Shaping a minibinder against the copper chaperone PCu(A)C

The target was PCu(A)C, a copper chaperone from Variovorax, possibly represented here by just one domain.

Target sequence: MVHAHEYSAGALKIVHPFAAVSPPGATSGAAFIVRIENARPEQDRLIRATSPIASQVLLHQHETTSNGVMKMREVGFISVEGGANTNLGRDSGYHLMLHKLQKPLVAGDKFPATLYFERAGPVEVHFAVTPSASGSADKVQHHKH

Starting binder, 67 residues: QVLSFEEMKTKMQMFMAAMDGGVEFVFDENGLRMTIDPDMSPDAQEFARMFLREMKRALKERLREEQ

Modelled complex:
């Protein structure tokens, strides 16, 4: 039985890592995490990630300029505040970017990755590839599926 | 269902991520606009244009609801 929905690393619980289906011709992928729970009062930081399916994994943040331009930029870490939940994805503006994929991401696939936290250390997780725009794959909306 | 402005923003952000920055959105007083990397394949460009059409339709419906 696969424990694909939750992963533990020290005081952290990583819940539902998922990734978007690749658009036509894409060589990069976007990956998200429903939430990271930090049970300790001390902050942690996601500082790096790797996966065998990509040459590089970057930490990104979305932003909107004062002129209404929506942008993405690389960041050096993602803070995981103590006693709180942090998400990477739809609401937080943070995500992981996988560069130079070995093959396109297809719905139903899973792929391994290692997340490196400053305090908790490395944790292996599996990302589940889901349709990026599908409400049926988005379990954090207003309804359960 | 009529999407909120925040929901539309989130959908656009995830789409930009999935397209690896091959599209950029601008949402200001002149409306919603998108730029496309011309080096994307024709299929990827059409995919992006269909998404923009969907978002513009959502925006129009949202503004109608607020009248």
């Amino acid at each position: 039985m696969v424990h694909a929905h939750e992963y533990s690393a020290g005081a952290l619980k990583i819940v539902h890592p998922f990734a978007a289906v690749s658009p036509p011709g894409a060589t990069s992928g976007a990956a998200f995490i429903v939430r990271i729970e930090n049970a300790r009062p001390e902050q942690d930081r996601l500082i790096r990630a790797t996966s065998p399916i990509a040459s590089q994994v970057l930490l990104h943040q979305h932003e909107t300029t004062s002129n209404g331009v929506m942008k993405m930029r690389e960041v050096g870490f993602i803070s995981v505040e103590g006693g709180a939940n942090t998400n990477l994805g739809r609401d937080s503006g943070y995500h992981l970017m996988l560069h130079k994929l070995q093959k396109p991401l297809v719905a139903g696939d899973k792929f391994p990755a290692t997340l490196y936290f400053e305090r908790a250390g490395p944790v292996e997780v599996h990302f589940a590839v889901t349709p990026s725009a599908s409400g049926s794959a988005d379990k954090v909306q207003h309804h359960k599926h | 269902q009529v999407l909120s402005f925040e929901e539309m923003k989130t959908k656009m952000q995830m789409f930009m991520a999935a397209m690896d920055g091959g599209v950029e959105f601008v949402f200001d007083e002149n409306g919603l606009r998108m730029t496309i990397d011309p080096d994307m394949s024709p299929d990827a460009q059409e995919f992006a244009r269909m998404f923009l059409r969907e978002m513009k339709r959502a925006l129009k419906e949202r503004l109608r609801e607020e009248q």

The site combined target strands bearing His62, Met70, Met72 and His95 with loops around Pro23, Ser28 and Arg90. The binder laid its first helix across this surface, paired a strand with target Gly68 and Met70, and rested its second helix on target Pro23 and Pro24. Every structure and outcome here was computed, and no affinity was measured.

The starting design served as the current lead, and each variant was built from and compared with the lead of the moment. Leucine in place of binder Lys11 was predicted to bind worse. This first-helix lysine had no steady target contact, so the contacts did not explain why the model could no longer place the binder reliably.

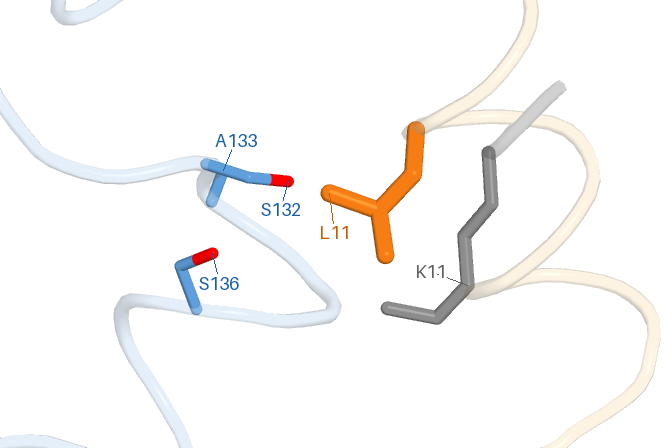
Leucine in place of Lys11 near target Ser132, Ala133 and Ser136, with the old side chain gray, the new one orange and target residues blue. In every panel, a dashed line is a polar contact in that particular model; only those that persist from model to model count as bonds in the text.

Proline in place of binder Ala18 was predicted to diminish binding sharply. The alanine had sat against target Pro23, and the variant had no convincing pose. Proline lacks a backbone amide hydrogen and probably disrupted the first helix.

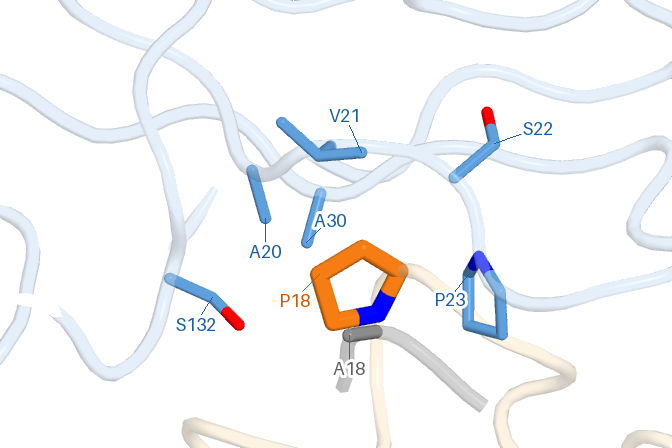
Proline in place of Ala18, laid onto the earlier pose, near target Val21 and Pro23.

With arginine in place of Gln13, glycine in place of Ala44 and leucine in place of Phe47, the binder was less likely to bind, by the model. Gln13 had touched target His62 and Met70, while the other two faced the target's proline loop. The pose became uncertain, and no single swap could be blamed.

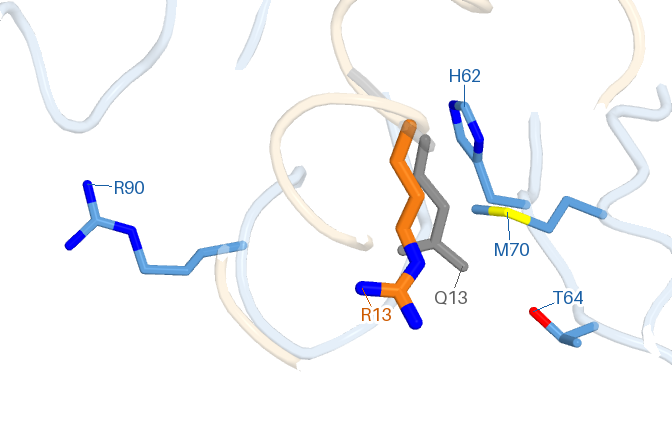
Arginine in place of Gln13 near target His62 and Met70.

A variant with leucine in place of both Lys9 and Asp43, and isoleucine in place of Gly21, was predicted to bind much worse. Asp43 had leaned on target Pro24, and the others only grazed the target. Three added hydrophobic side chains yielded no dependable pose.

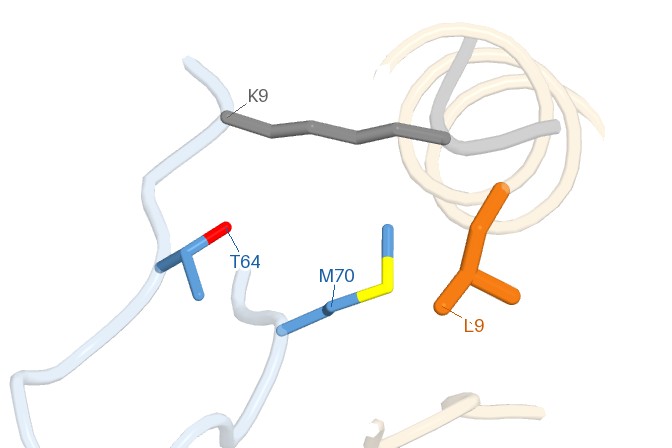
Leucine in place of Lys9, laid onto the earlier pose, near target Thr64 and Met70.

Aspartate in place of binder Gly21 was predicted to diminish binding, and left the placement unresolved. The glycine had only brushed target Met72, but its loop may have needed glycine's flexibility or small size.

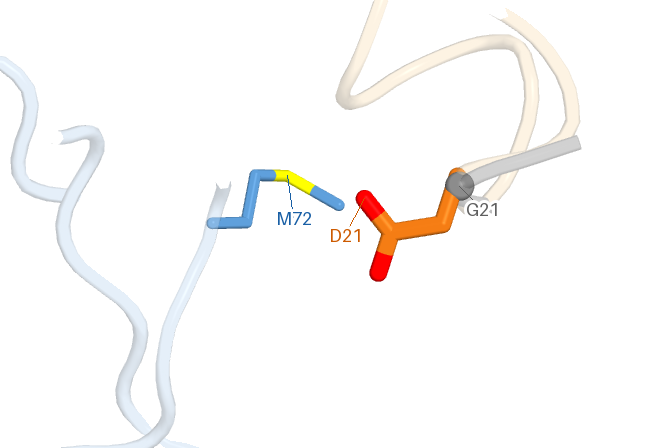
Aspartate in place of Gly21 near target Met72.

Alanine in place of Thr10, phenylalanine in place of Gln13 and tyrosine in place of Phe47 together were predicted to boost binding. Phe13 gave up glutamine's backbone hydrogen bond to target His62 but lay against His62, Glu63 and Met70, plausible company for an aromatic ring. Ala10 stayed on target Arg90, and Tyr47 on the prolines. The swaps shared the credit, and this became the current lead.

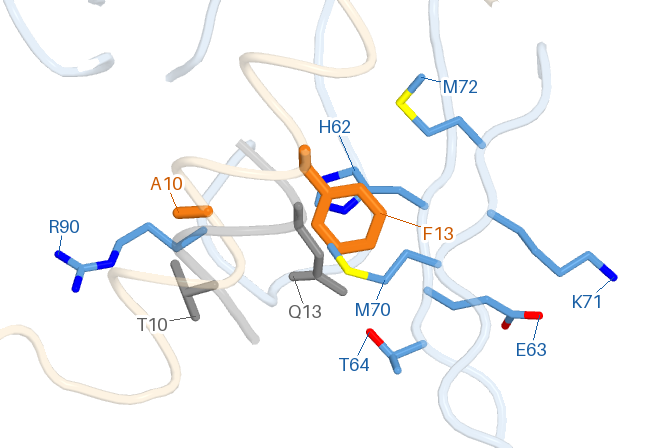
Phenylalanine in place of Gln13 and alanine in place of Thr10, near target His62, Met70 and Arg90.

Leucine in place of binder Phe27 left predicted binding about the same, so the current lead stood. Either residue hydrogen-bonded to target Gly68 through its backbone, which likely made the side chain secondary.

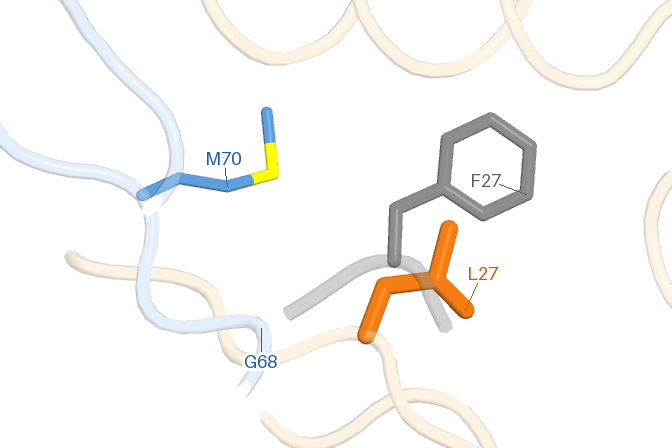
Leucine in place of Phe27 near target Gly68 and Met70.

Leucine in place of both Phe13 and Asp20, with alanine in place of Glu54, made the binder far less likely to bind, by the model. The swaps removed the aromatic ring, a hydrogen bond to target Ser28 and a salt bridge to target Lys139. Any of these losses might have left the pose so uncertain.

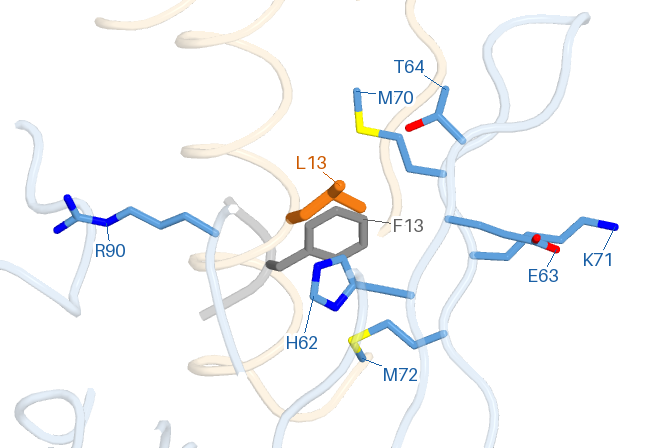
Leucine in place of Phe13 near target His62, Glu63 and Met70.

Next came asparagine in place of Ala17, glutamate in place of Phe27 and methionine in place of Tyr47, a combination predicted to bind much worse. No credible pose emerged. Ala17 had nestled against target Met72 and His95, where a larger polar group perhaps fitted poorly, though the other swaps may also have mattered.

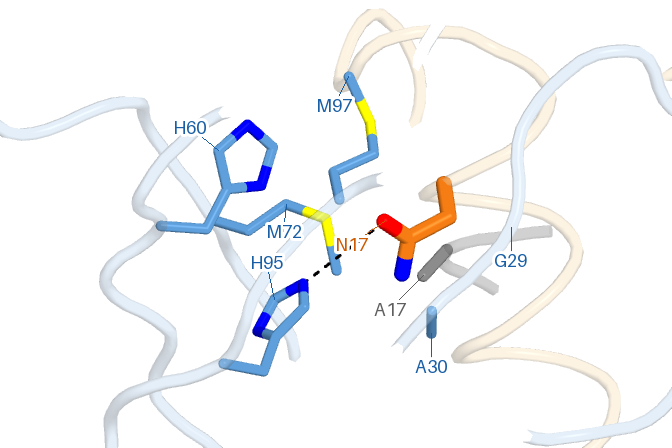
Asparagine in place of Ala17 near target Met72 and His95.

Glutamine in place of Lys11, leucine in place of Phe13 and serine in place of Ala18 were predicted to diminish binding greatly. Ser18 rested on target Pro23, but the binder shifted. Position 11 lost a hydrogen bond to target Ser134, and Leu13 met target His62 and Met72 while leaving Met70, suggesting that it substituted poorly for the ring.

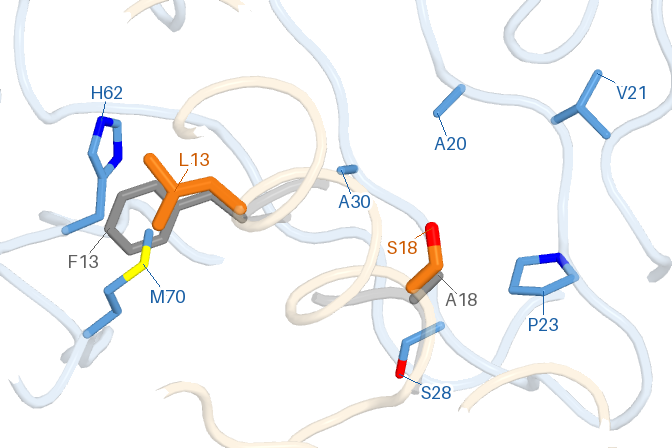
Leucine in place of Phe13 and serine in place of Ala18, near target Pro23, His62 and Met70.

Glutamine in place of binder Ala18 was predicted to bind better. Where alanine had only skimmed the loop, glutamine lay on target Pro23, hydrogen-bonded to the backbone of target Val21 and made a backbone-to-backbone bond with target Ser28. Its length and amide apparently suited that exposed backbone. Although binder Asp20 lost its hold on target Ser28, this became the current lead.

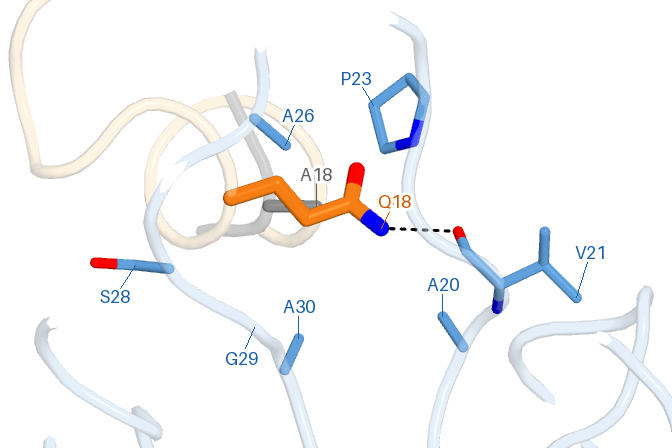
Glutamine in place of Ala18 near target Val21, Pro23 and Ser28.

The model rated methionine in place of both Phe13 and Gln18, with phenylalanine in place of Glu24, far less likely to bind. Glu24 had hardly reached the target. Losing the ring on target Met70 and the amide by target Val21 offered likelier reasons for the unresolved pose.

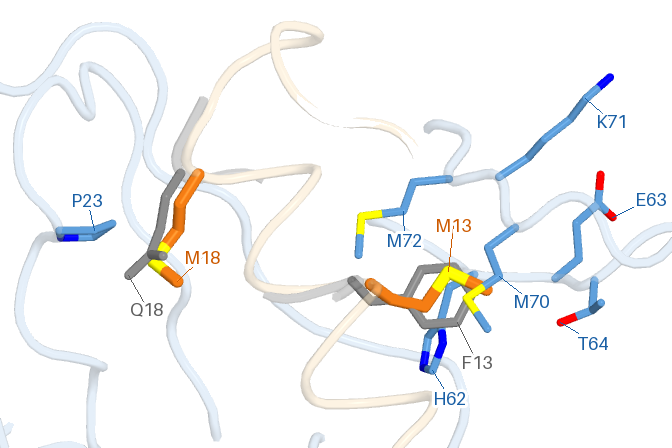
Methionine in place of Gln18 and Phe13, near target Pro23, His62 and Met70.

Arginine in place of both Glu6 and Glu54, with leucine in place of Phe27, was predicted to boost binding greatly, and became the current lead. Arg6 settled against target Asp91, as did binder Ala10, while binder Met14 reached target Arg90. Leu27 kept the strand bond, and Arg54 had no steady partner. Leucine alone had been neutral earlier, which pointed toward the charge reversals, though neither was isolated.

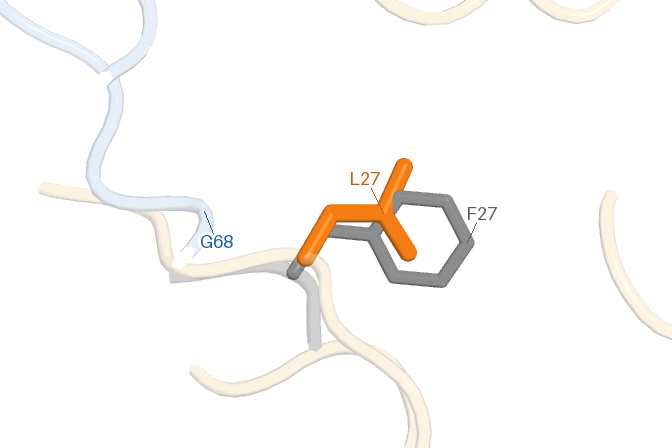
Leucine in place of Phe27 near target Gly68.

A binder carrying arginine in place of Phe5, tyrosine in place of Lys11 and lysine in place of Gln45 was predicted to bind far worse. None of the new residues touched the target steadily. Removing lysine's positive charge near target Arg90 might have been expected to help, but binder Ala10 and Met14 lost their contacts with that loop, perhaps indirectly.

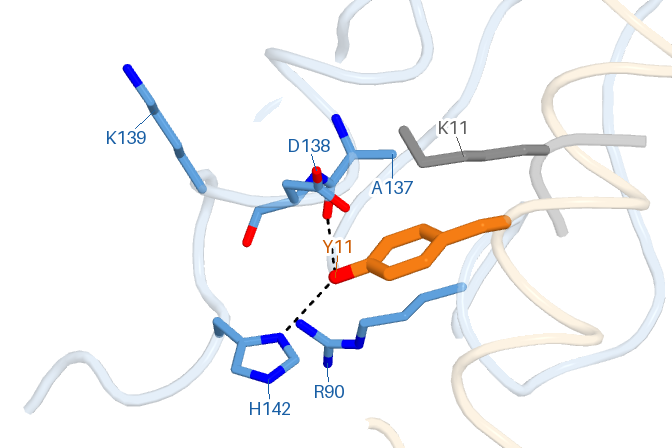
Tyrosine in place of Lys11 near target Arg90, Asp138 and Lys139.

Histidine in place of binder Asp20 was predicted to diminish binding steeply. In the current lead, this loop aspartate lay on target Met97 and hydrogen-bonded to target His99. Histidine touched Met97 and Ser28 but lost that bond, and binder Gln18 lost its backbone bond to target Ser28. A compact carboxylate seemed to suit this spot.

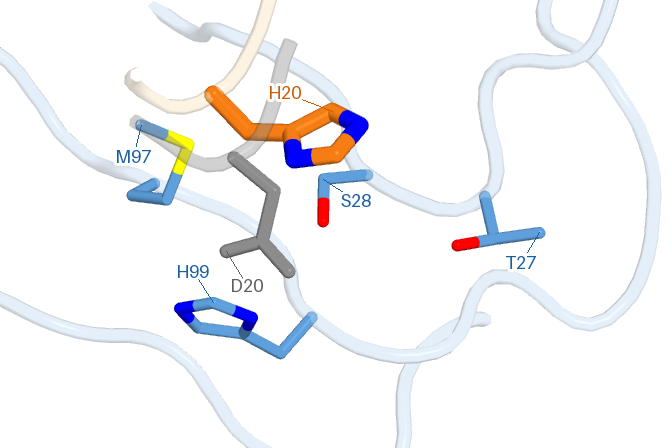
Histidine in place of Asp20 near target Ser28, Met97 and His99.

With asparagine in place of Ala10, glutamate in place of Asp20 and glutamine in place of Leu27, binding was much less likely, by the model. Glu20 hydrogen-bonded to target Thr27, Ser28 and His99, Asn10 traded target Asp91 for Arg90, and Gln27 kept the strand bond. Binder Met14 left target Arg90, but the contacts did not readily explain so large a decline.

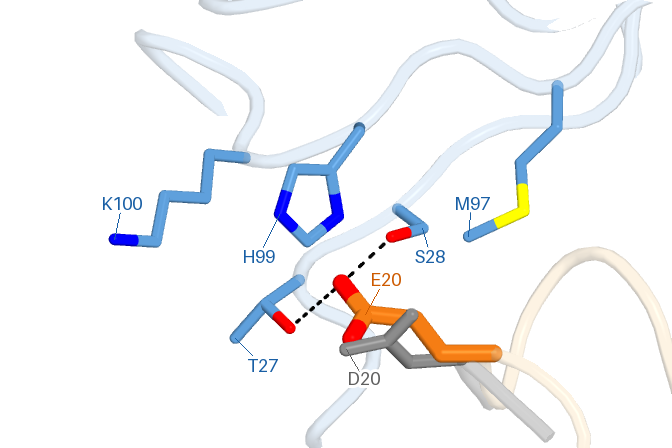
Glutamate in place of Asp20 near target Thr27, Ser28 and His99.

Histidine in place of Arg6, valine in place of Met12 and leucine in place of Asp28 gave a variant predicted to bind worse. His6 hydrogen-bonded to target Asp91, Val12 stayed on target Met70, and Leu28 only grazed the target. The pose moved, however, and binder Lys9, Ala10 and Phe13 each lost a contact, possibly outweighing the new bond.

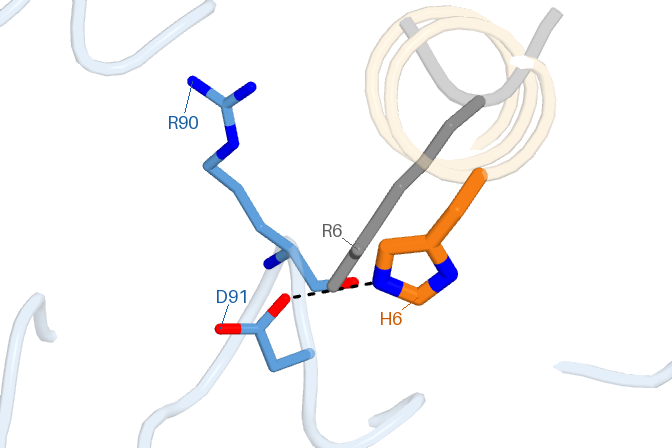
Histidine in place of Arg6 near target Arg90 and Asp91.

Tyrosine in place of Glu7, leucine in place of Gln18 and glutamate in place of Asp20 were predicted to diminish binding greatly. Tyr7 reached target Asp138, and Leu18 fitted among target Ala20, Pro23, Gly29 and Ala30, but without glutamine's hydrogen bonds. Glu20 bonded to target Thr27 and Ser28 instead of His99. The added packing apparently could not replace those polar anchors.

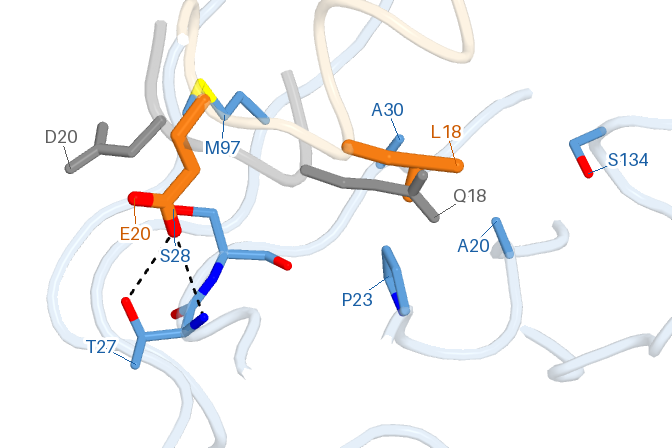
Leucine in place of Gln18 and glutamate in place of Asp20, near target Pro23, Ser28 and Met97.

The best design overall carried Arg6, Ala10, Phe13, Gln18, Leu27, Tyr47 and Arg54. It had a confidently modelled interface and was predicted to bind far better than the start.

Final binder: QVLSFREMKAKMFMFMAQMDGGVEFVLDENGLRMTIDPDMSPDAQEYARMFLRRMKRALKERLREEQ

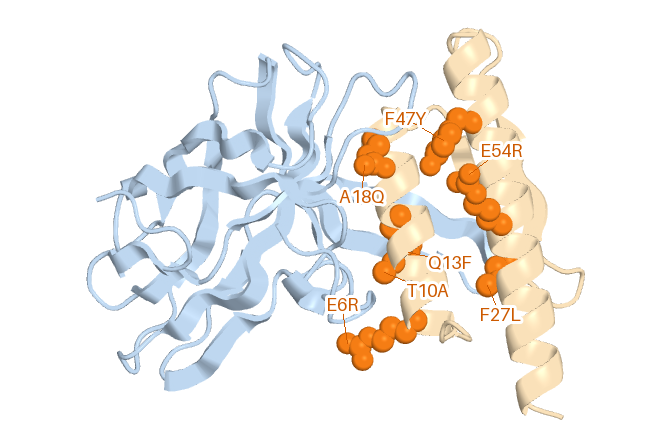
The final complex, with the target pale blue, the binder pale orange and side chains that differ from the start as orange spheres.

For this target, the predictions favored a largely hydrophobic first helix with well-placed polar anchors. Binder Met12, Phe13 and Met16 covered target Met70, Met14 met target Phe32, and small Ala17 sat against target His95. The clearest single-swap evidence supported a glutamine at binder position 18, reaching the backbone of target Val21, and an aspartate at 20, beside target His99. Support for the ring at 13, Tyr47 on the target's prolines, and Arg6 and Ala10 by target Asp91 came only from combined swaps. Binder positions 25 and 27 supplied backbone pairing, with either phenylalanine or leucine tolerated at 27.

The predictions argued against proline at binder position 18, histidine at 20, aspartate at 21 and leucine at 11. Every variant that replaced Phe13, Gln18 or Asp20 was predicted to bind worse, even when it gained new contacts.